# Tuning a nanobody against the XisI protein

Target, the XisI protein from Cyanophyceae: MDRLEQYRSTLETVLNEHAQLAAQVRAEHPNAPDTPAETIAICDPKTDNYLLITTGWTSKQRIHSILAHFRIINASICIEWNGIENLIEDLIDRGIPATAFLQATAQHPPRSTALQ

Starting nanobody (VHH): QVQLVESGGGLVQAGGSLRLSCAVSGRTISIFNTGWFRQAPGKEREFVAGIRSVGRSTYVADSAKGRFTISRDNAKNSVYLQMDSLKPEDTALYYCAAGGVDGADNIDDEEDYYYWGQGTQVTVSS

A model of the two together, with the target as the first chain:
């Protein structure tokens, strides 16, 4: 199996499993809000972006959050963001080597100084 | 079936410390926001402290800031409330609660907690 195809398949499987677990736990609450929030896996192998998001409503407010965001860049898995404890460990347990992961170095573009 | 069991309550003199524990069974605790609430006699139940499932951010009610610390141990599937500099006003029945899956922002709203323990009594004498 191509290593990049293994990374894609593993990311999709693990993120969808998390989304399904979140849905199951939410469905177990007998007094949940009428329109509870949803956790959604968004996996796009064409751009190699793999996200978990939560969207919807809590009891009192709108929620829309990125829970995790991975990209495949130069045969590595770039961690753009991860707020889910143990998610990286789960991916490693599924056969992705720990050395495949890189933390994103996020920098804002330089501000223009033309109008100072 | 998710069950929460509190322990560590008791009688303590003002200025003292207690550590409350909450053992969770039935599901891995890290999927939930988890928190502590308390109810003094004749009062409504109020939020004390919470820890999010996502990002592990902690929140402490204003009445307990600087004195109470919440923590979570995933290996023991447990949540703890370290209570320092206790005051008689802290006397209450303390409940452990779990709920809010993936990014719920209402850490301090008891309606967002699905599972509750039976409570452990904390009594602070002057």
């Amino acid at each position: 199996m191509d290593r990049l195809e293994q990374y894609r398949s593993t990311l999709e499987t693990v993120l969808n499993e998390h989304a399904q677990l979140a849905a199951q736990v939410r469905a177990e609450h007998p007094n949940a809000p009428d329109t509870p929030a949803e956790t959604i896996a968004i996996c796009d192998p064409k751009t190699d972006n793999y996200l978990l998001i939560t969207t919807g409503w809590t009891s009192k407010q709108r929620i829309h959050s990125i829970l995790a965001h991975f990209r495949i860049i130069n045969a590595s898995i770039c961690i753009e963001w991860n707020g889910i404890e143990n998610l990286i460990e789960d991916l490693i347990d599924r056969g992705i080597p720990a050395t495949a992961f890189l933390q994103a170095t996020a920098q804002h573009p330089p501000r223009s100084t033309a109008l100072q | 079936q998710v069950q929460l069991v509190e322990s560590g309550g008791g009688l303590v003199q003002a200025g003292g410390s207690l550590r409350l524990s909450c053992a969770v069974s039935g599901r891995t605790i890290s999927i939930f926001n988890t928190g502590w609430f308390r109810q003094a006699p004749g009062k409504e139940r109020e939020f004390v402290a919470g820890i999010r499932s996502v990002g592990r951010s902690t929140y402490v009610a204003d009445s307990a800031k600087g004195r109470f610390t919440i923590s979570r141990d995933n290996a023991k599937n447990s949540v703890y409330l370290q209570m320092d500099s206790l005051k008689p006003e802290d006397t209450a029945l303390y409940y452990c609660a779990a709920g809010g899956v993936d990014g719920a922002d209402n850490i301090d709203d008891e309606e967002d907690y699905y599972y509750w323990g039976q409570g452990t009594q904390v009594t602070v004498s002057s």

Numbering runs sequentially along each chain, not by an antibody scheme. All structures and outcomes here are model predictions, and experiments might show otherwise.

The site includes a target helix bearing His18, Leu21, Ala22, Val25, Arg26 and Glu28, which meets the binder's CDR1 and CDR3. CDR2 and nearby framework residues reach the target loop around Gly83 and Glu85, while CDR3 extends to target Thr58, Ser59 and Lys60. The starting nanobody is the first lead.

## 1. R27N+G103I

Problem: Is R27N+G103I predicted to favour or disfavour binding?

Solution: It is predicted to disfavour binding strongly, so the lead stands. Binder Arg27 lies against target Val25 and pairs with Glu28, a salt bridge that neutral asparagine cannot make. Binder Gly103 only grazes target Ile63, but may lack room for isoleucine. The mutant cannot be placed reliably, so both explanations are inferences.

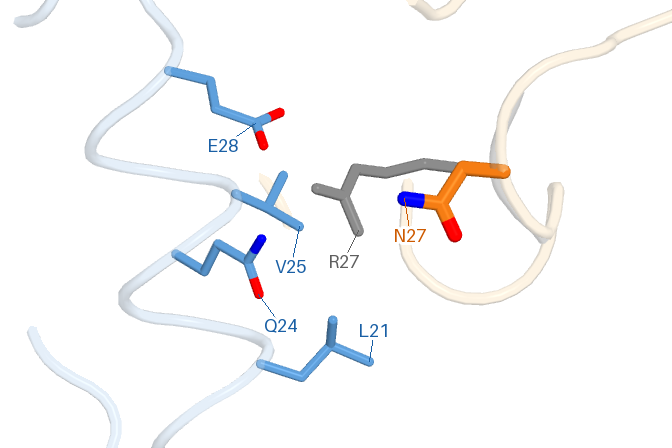
R27N overlaid on the lead's pose near target Leu21, Val25 and Glu28, with the old side chain gray, the new one orange and target residues blue. The close-ups each come from a single predicted structure, whose polar contacts are dashed; the description keeps to bonds found in a majority of the models.

## 2. V54T+R56H+D102L

Problem: Does V54T+R56H+D102L give better predicted affinity than the current lead has?

Solution: No, predicted affinity is poorer, and the mutant is dropped. In the lead, binder Val54 rests on target Leu67 and Gly83, binder Arg56 pairs with target Glu85, and binder Asp102 hydrogen-bonds to target His18 and Thr39. Leucine's side chain cannot form those hydrogen bonds, a plausible cost, though the new pose is uncertain.

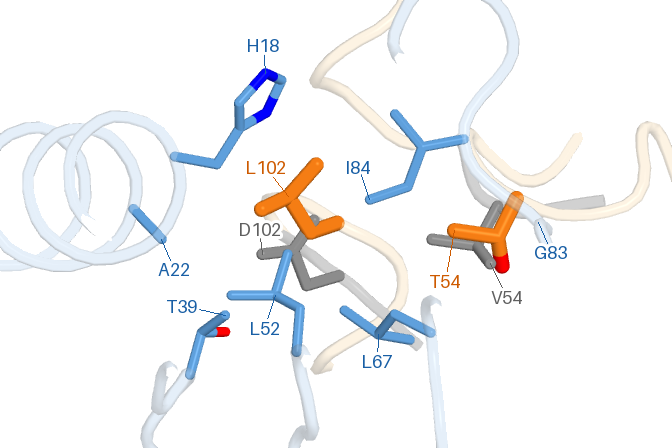
D102L and V54T near target His18, Thr39, Leu67 and Gly83.

## 3. A104N+Y114T

Problem: What is the expected effect of A104N+Y114T on binding?

Solution: It is expected to diminish binding greatly, and is not kept. Binder Ala104 brushes target Thr58 and Ile63, while binder Tyr114 leans on target His29. No dependable pose emerges, but threonine is probably too short to replace the aromatic ring.

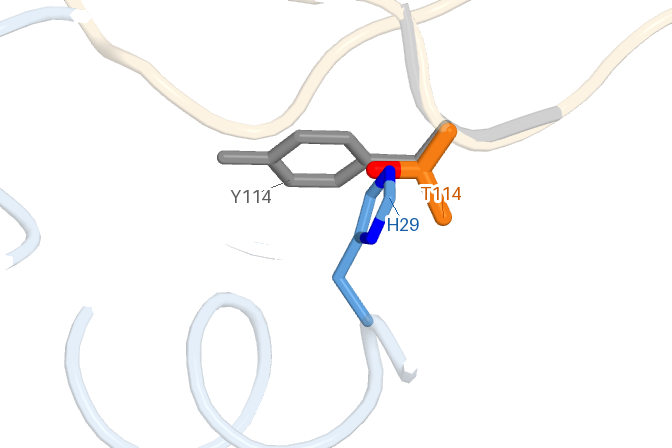
Y114T overlaid on the lead's pose beside target His29.

## 4. G103L+Y113W

Problem: Comment on whether G103L+Y113W favours or disfavours modelled binding.

Solution: It strongly disfavours modelled binding, and the lead is unchanged. Binder Gly103 sits at the edge of target Ile63, and binder Tyr113 has no stable target partner. The new contacts are unresolved. Both mutants that enlarge Gly103 fare badly, suggesting a need for glycine's size or flexibility, although neither isolates it.

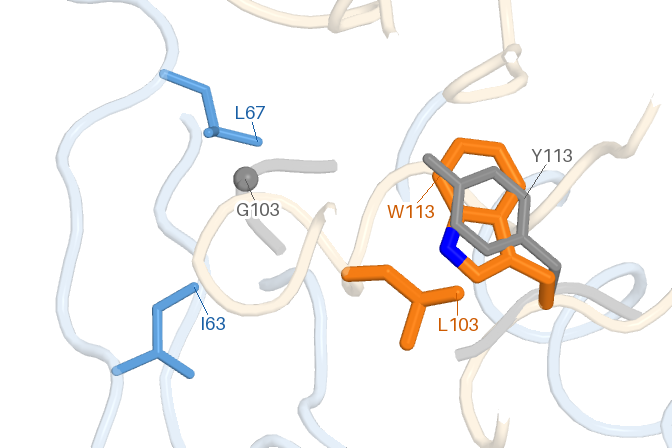
G103L+Y113W overlaid on the lead's pose, with target Ile63 and Leu67.

## 5. V101W+D105N

Problem: Does V101W+D105N improve on the current lead's computed affinity?

Solution: No, computed affinity is poorer, so the lead stays. Binder Val101 nestles among target Ala22, Val25 and Arg26, whereas binder Asp105 only skims target Thr58, Gln61 and Ile63. Tryptophan may be too bulky against the helix, but there is no trustworthy pose to confirm this.

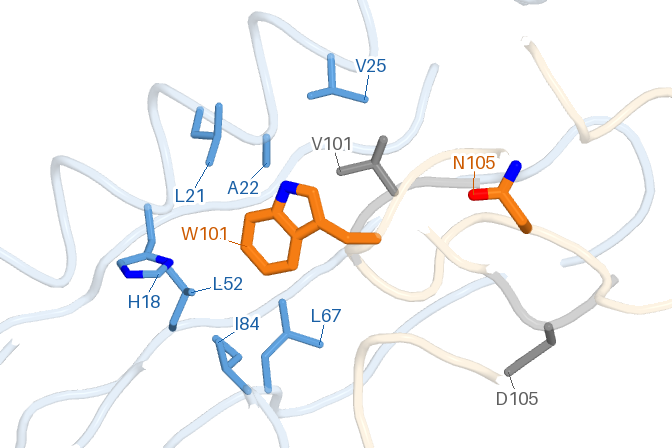
V101W+D105N, with target His18, Leu21, Ala22 and Val25.

## 6. V101P+D105L

Problem: In short, how is V101P+D105L expected to affect binding?

Solution: It is expected to diminish binding greatly, and is discarded. Besides its nonpolar contacts, binder Val101 has a backbone hydrogen bond to target Arg26. Proline restricts the backbone and could distort that arrangement. Leucine also removes the charge of lightly engaged binder Asp105. The mutant's placement is uncertain.

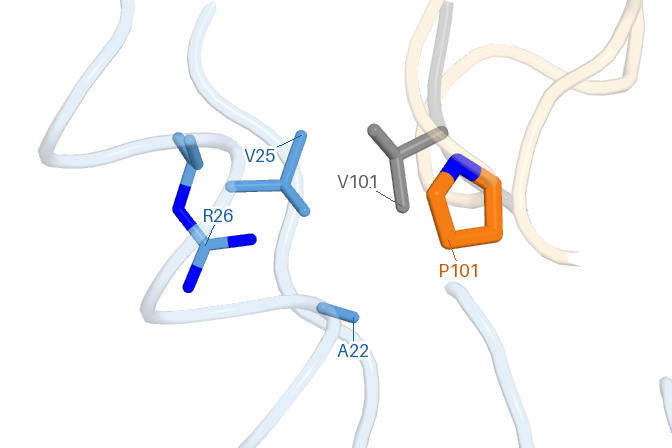
V101P beside target Ala22, Val25 and Arg26.

## 7. S30T+R56S+N106G

Problem: Is S30T+R56S+N106G predicted to favour or disfavour binding?

Solution: It is predicted to favour binding, and becomes the current lead. Binder Thr30, like the serine before it, just reaches target Asn86. Binder Ser56 replaces the salt bridge to target Glu85 with a hydrogen bond, and binder Gly106 gives up asparagine's hydrogen bonds to target Thr58 and Ser59. Elsewhere, binder Ile31 gains contact with target Ala22.

These contacts do not readily explain the improvement. Glycine might let CDR3 settle more comfortably, but no single mutation can be credited.

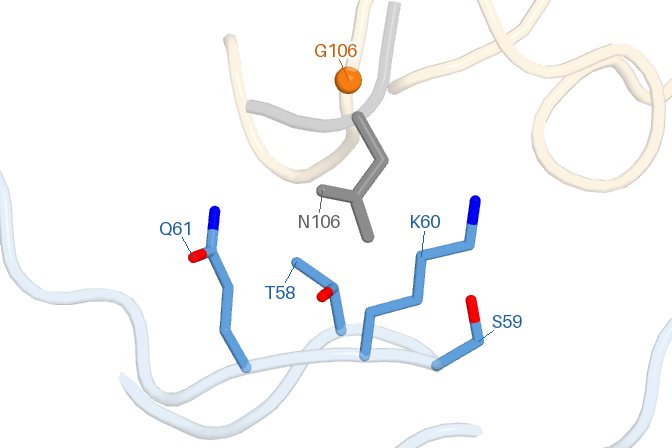
N106G near target Thr58, Ser59, Lys60 and Gln61.

## 8. I29L+A104V

Problem: Does I29L+A104V give better predicted affinity than the current lead has?

Solution: Yes, predicted affinity is better, and both mutations carry forward. Binder position 29 has no lasting target contact before or after. Where binder Ala104 makes only glancing contacts, Val104 sits against target Asp34 and Ile63. Binder Val101 and Tyr114 gain hydrogen bonds to target Asp34, and Tyr114 also meets target Ala32. Valine's extra methyl groups plausibly fill a gap, though an indirect contribution from Leu29 remains possible.

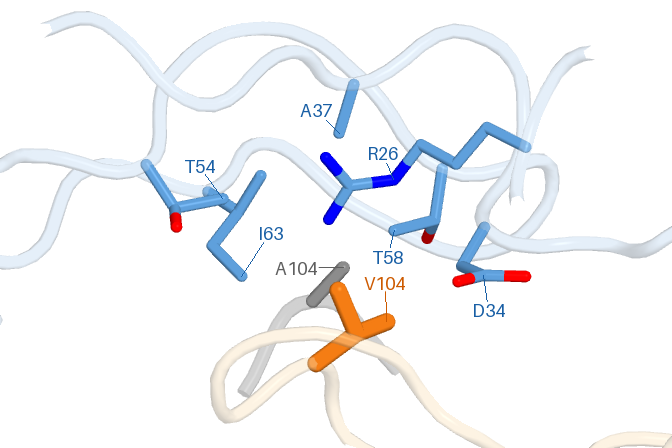
A104V among target Arg26, Asp34, Thr58 and Ile63.

## 9. S56R+D102A

Problem: What effect on binding is expected from S56R+D102A?

Solution: It is expected to diminish binding greatly, so the lead holds. Binder Ser56 now only brushes target Glu85, and arginine restores the starting residue. Binder Asp102 hydrogen-bonds to target His18 and Thr39 and lies against Leu67. The mutant has no reliable pose, but losing the carboxylate is the likelier cause, consistent with the mutant containing D102L.

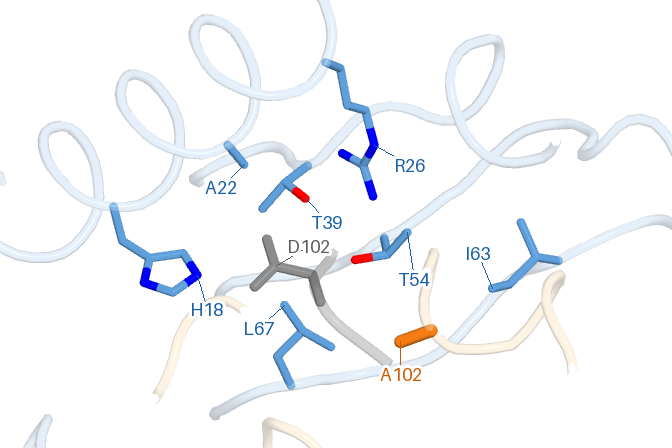
D102A overlaid on the lead's pose near target His18, Thr39 and Leu67.

## 10. I31G+G55L

Problem: Comment on whether I31G+G55L favours or disfavours computed binding.

Solution: It strongly disfavours computed binding, and is set aside. Binder Ile31 covers target Leu21 and Ala22, which glycine has no side chain to do. Binder Gly55 shares a backbone-to-backbone hydrogen bond with target Gly83, a close approach that leucine might disturb. With the new pose unsettled, either could be responsible.

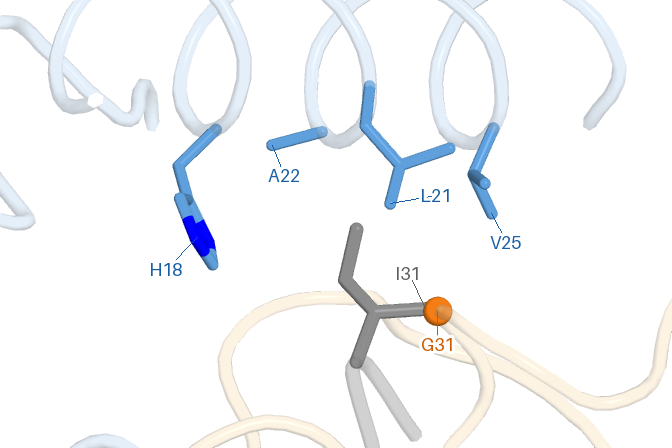
I31G beside target His18, Leu21, Ala22 and Val25.

## 11. S56H+D105N

Problem: Does S56H+D105N raise predicted affinity above the current lead's?

Solution: No, predicted affinity is far poorer, and neither mutation is kept. Binder Ser56 lightly touches target Glu85, and binder Asp105 rests against target Gln61 and hydrogen-bonds to it. Asparagine could still form such a bond, and the mutant cannot be positioned with confidence, so the contacts leave this large loss unexplained.

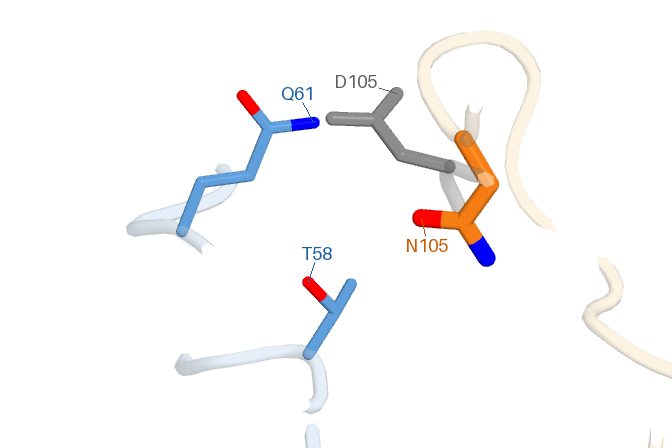
D105N near target Thr58 and Gln61.

## 12. R27K+E111Q+Y114N

Problem: What is the expected effect of R27K+E111Q+Y114N on binding?

Solution: It is expected to diminish binding greatly, and the lead remains. Binder Lys27 keeps contact with target Val25 but loses Leu21 and the salt bridge to Glu28. Binder Gln111 loses glutamate's contact with target Pro33 and its salt bridge to Lys60. Binder Tyr114 spans target Val25, His29, Ala32 and Asp34, whereas its replacement holds only His29.

Binder Val101 and Val104 also lose contacts with target Asp34. New hydrogen bonds to target Glu28 and His29 apparently fail to compensate.

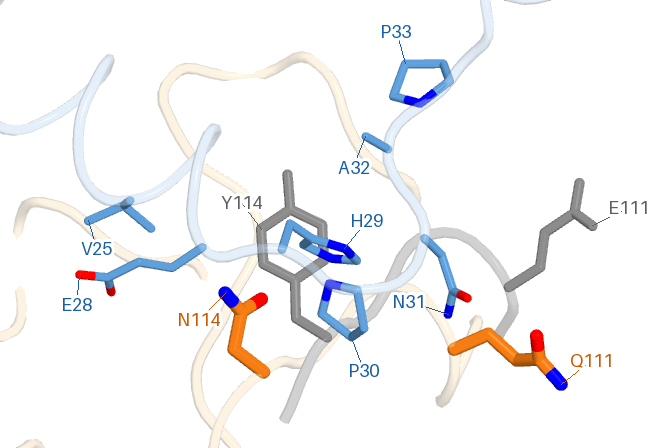
Y114N and E111Q near target His29, Asn31, Ala32 and Pro33.

## 13. T30S+Y114S

Problem: Is T30S+Y114S predicted to favour or disfavour binding?

Solution: It is predicted to disfavour binding strongly, and is dropped. Binder Thr30 touches and hydrogen-bonds to target Asn86, and serine retains a hydroxyl for that role. At binder position 114, however, serine is unlikely to match tyrosine's reach from target Val25 to Asp34. That seems the greater cost, although the new contacts are unknown.

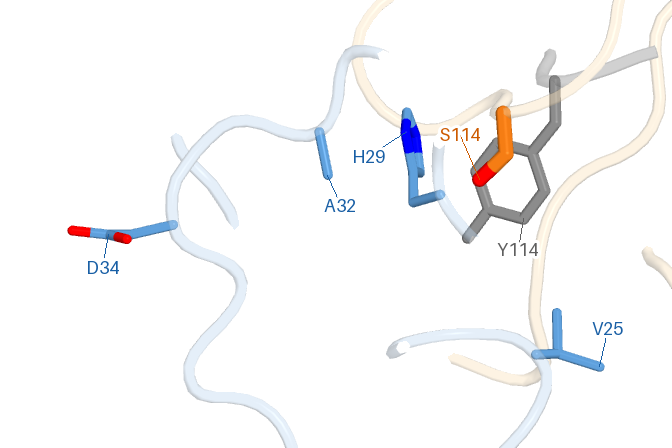
Y114S beside target Val25, His29, Ala32 and Asp34.

## 14. T30R+D105P

Problem: Does T30R+D105P give better modelled affinity than the current lead has?

Solution: Yes, modelled affinity is better, and this mutant takes the lead. Binder Arg30 trades threonine's contacts with target Asn86 for a longer reach: it lies along target Ile84, hydrogen-bonds to the Glu85 backbone and forms a salt bridge with Asp90. Binder Asn74 picks up a hydrogen bond to target Asn86.

Binder Pro105 gives up aspartate's hydrogen bond to target Gln61 but fits against both Gln61 and Ile63, perhaps also stiffening CDR3. Either mutation, or both, may supply the gain.

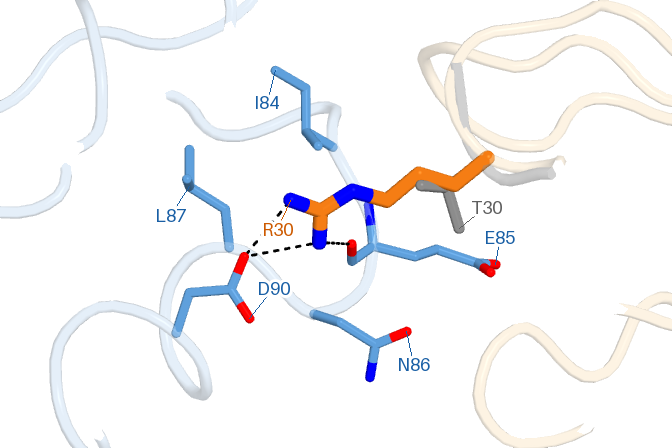
T30R near target Ile84, Glu85, Asn86 and Asp90.

## 15. F32W+Y114D

Problem: Briefly, how is F32W+Y114D expected to affect binding?

Solution: It is expected to diminish binding greatly, leaving the lead in place. Binder Phe32 rests on target Val25, where tryptophan may crowd the helix. Replacing binder Tyr114 with aspartate removes a broad aromatic contact and could put a negative charge near target Asp34. No firm pose is available to test either idea.

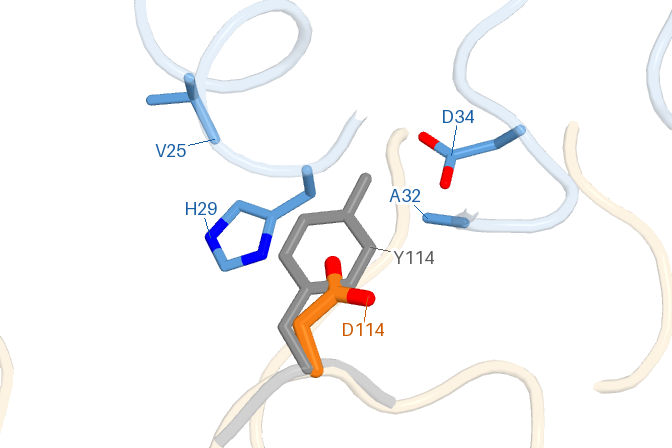
Y114D overlaid on the lead's pose near target Val25, His29, Ala32 and Asp34.

## 16. F32V+S53L+Y115R

Problem: Comment on whether F32V+S53L+Y115R favours or disfavours predicted binding.

Solution: It strongly disfavours predicted binding, and is not adopted. Binder Val32 still meets target Val25, and binder Leu53, like serine, makes only faint contact near target Gly83. Binder Arg115 exchanges tyrosine's packing and hydrogen bond with target His29 for a salt bridge to Glu28.

The pose shifts: binder Arg27 leaves target Val25 and Glu28 for Asp90, and binder Arg30 comes off target Ile84. New contacts from binder Val2 and Val101, to target Val25 and Ala37 respectively, seem insufficient to offset this.

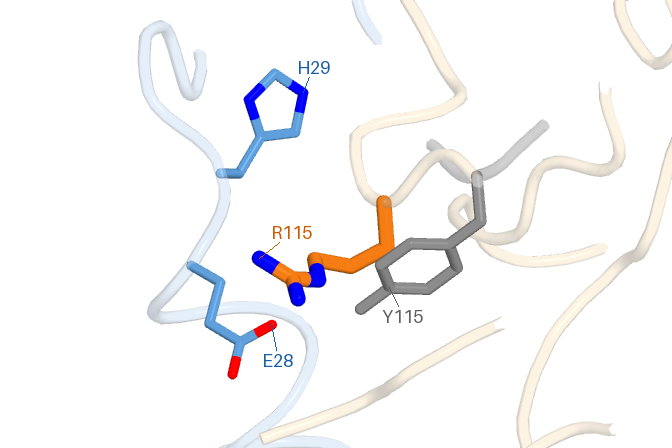
Y115R beside target Glu28 and His29.

## 17. I31D+S56Y+P105V

Problem: Does I31D+S56Y+P105V improve on the current lead's computed affinity?

Solution: No, computed affinity is far poorer, and the lead is retained. Binder Ile31 contacts target Leu21, a nonpolar partner ill suited to aspartate. Tyrosine adds bulk where binder Ser56 skims target Glu85, and valine removes the binder Pro105 ring that meets target Gln61 and Ile63. The pose is unresolved, and any of these could contribute.

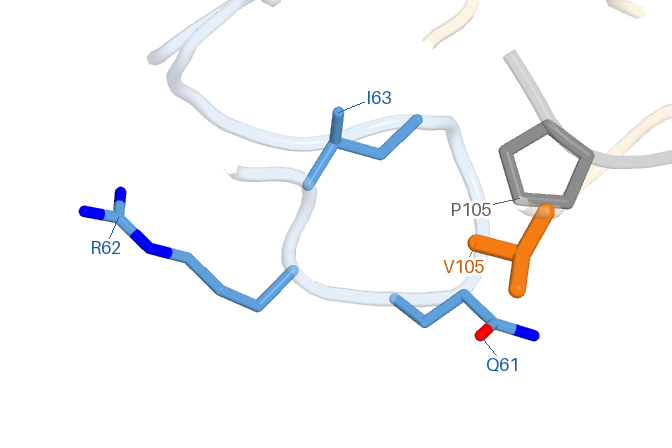
P105V near target Gln61, Arg62 and Ile63.

## What this target wants from a binder

The best design is mutant 14, which is predicted to bind far better than the start and differs from it by I29L+S30R+R56S+A104V+D105P+N106G.

Final sequence: QVQLVESGGGLVQAGGSLRLSCAVSGRTLRIFNTGWFRQAPGKEREFVAGIRSVGSSTYVADSAKGRFTISRDNAKNSVYLQMDSLKPEDTALYYCAAGGVDGVPGIDDEEDYYYWGQGTQVTVSS

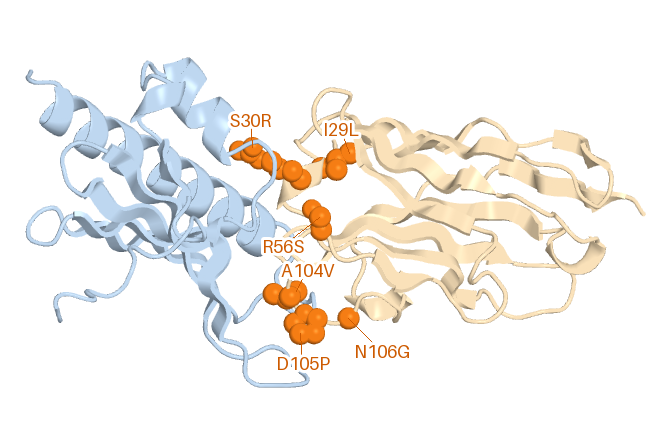
The final complex, with the target pale blue, the binder pale orange and side chains that differ from the start as orange spheres.

The predictions favour nonpolar cover for target Leu21, Ala22 and Val25, supplied by binder Ile31, Phe32 and Val101. They favour compact binder Val104 and Pro105 against target Ile63, and tyrosines at binder positions 114 and 115 around target His29, with the former reaching Asp34.

Polar contacts complete the modelled interface. Binder Asp102 bonds to target His18 and Thr39, and binder Arg27 and Arg30 pair with target Glu28 and Asp90 respectively. Binder Asp109, Glu111 and Asp112 surround target Lys60, while binder Val54, Gly55, Arg72 and Asn74 hold the target loop from Gly83 to Asn86.

Every mutant combines mutations, so rules for single positions are inferences. On that basis, the predictions favour keeping binder Gly55 and Gly103 small, and argue against shrinking Tyr114, removing the Asp102 carboxylate, replacing Arg27, giving up the nonpolar side chain of Ile31, or putting tryptophan or proline at position 101.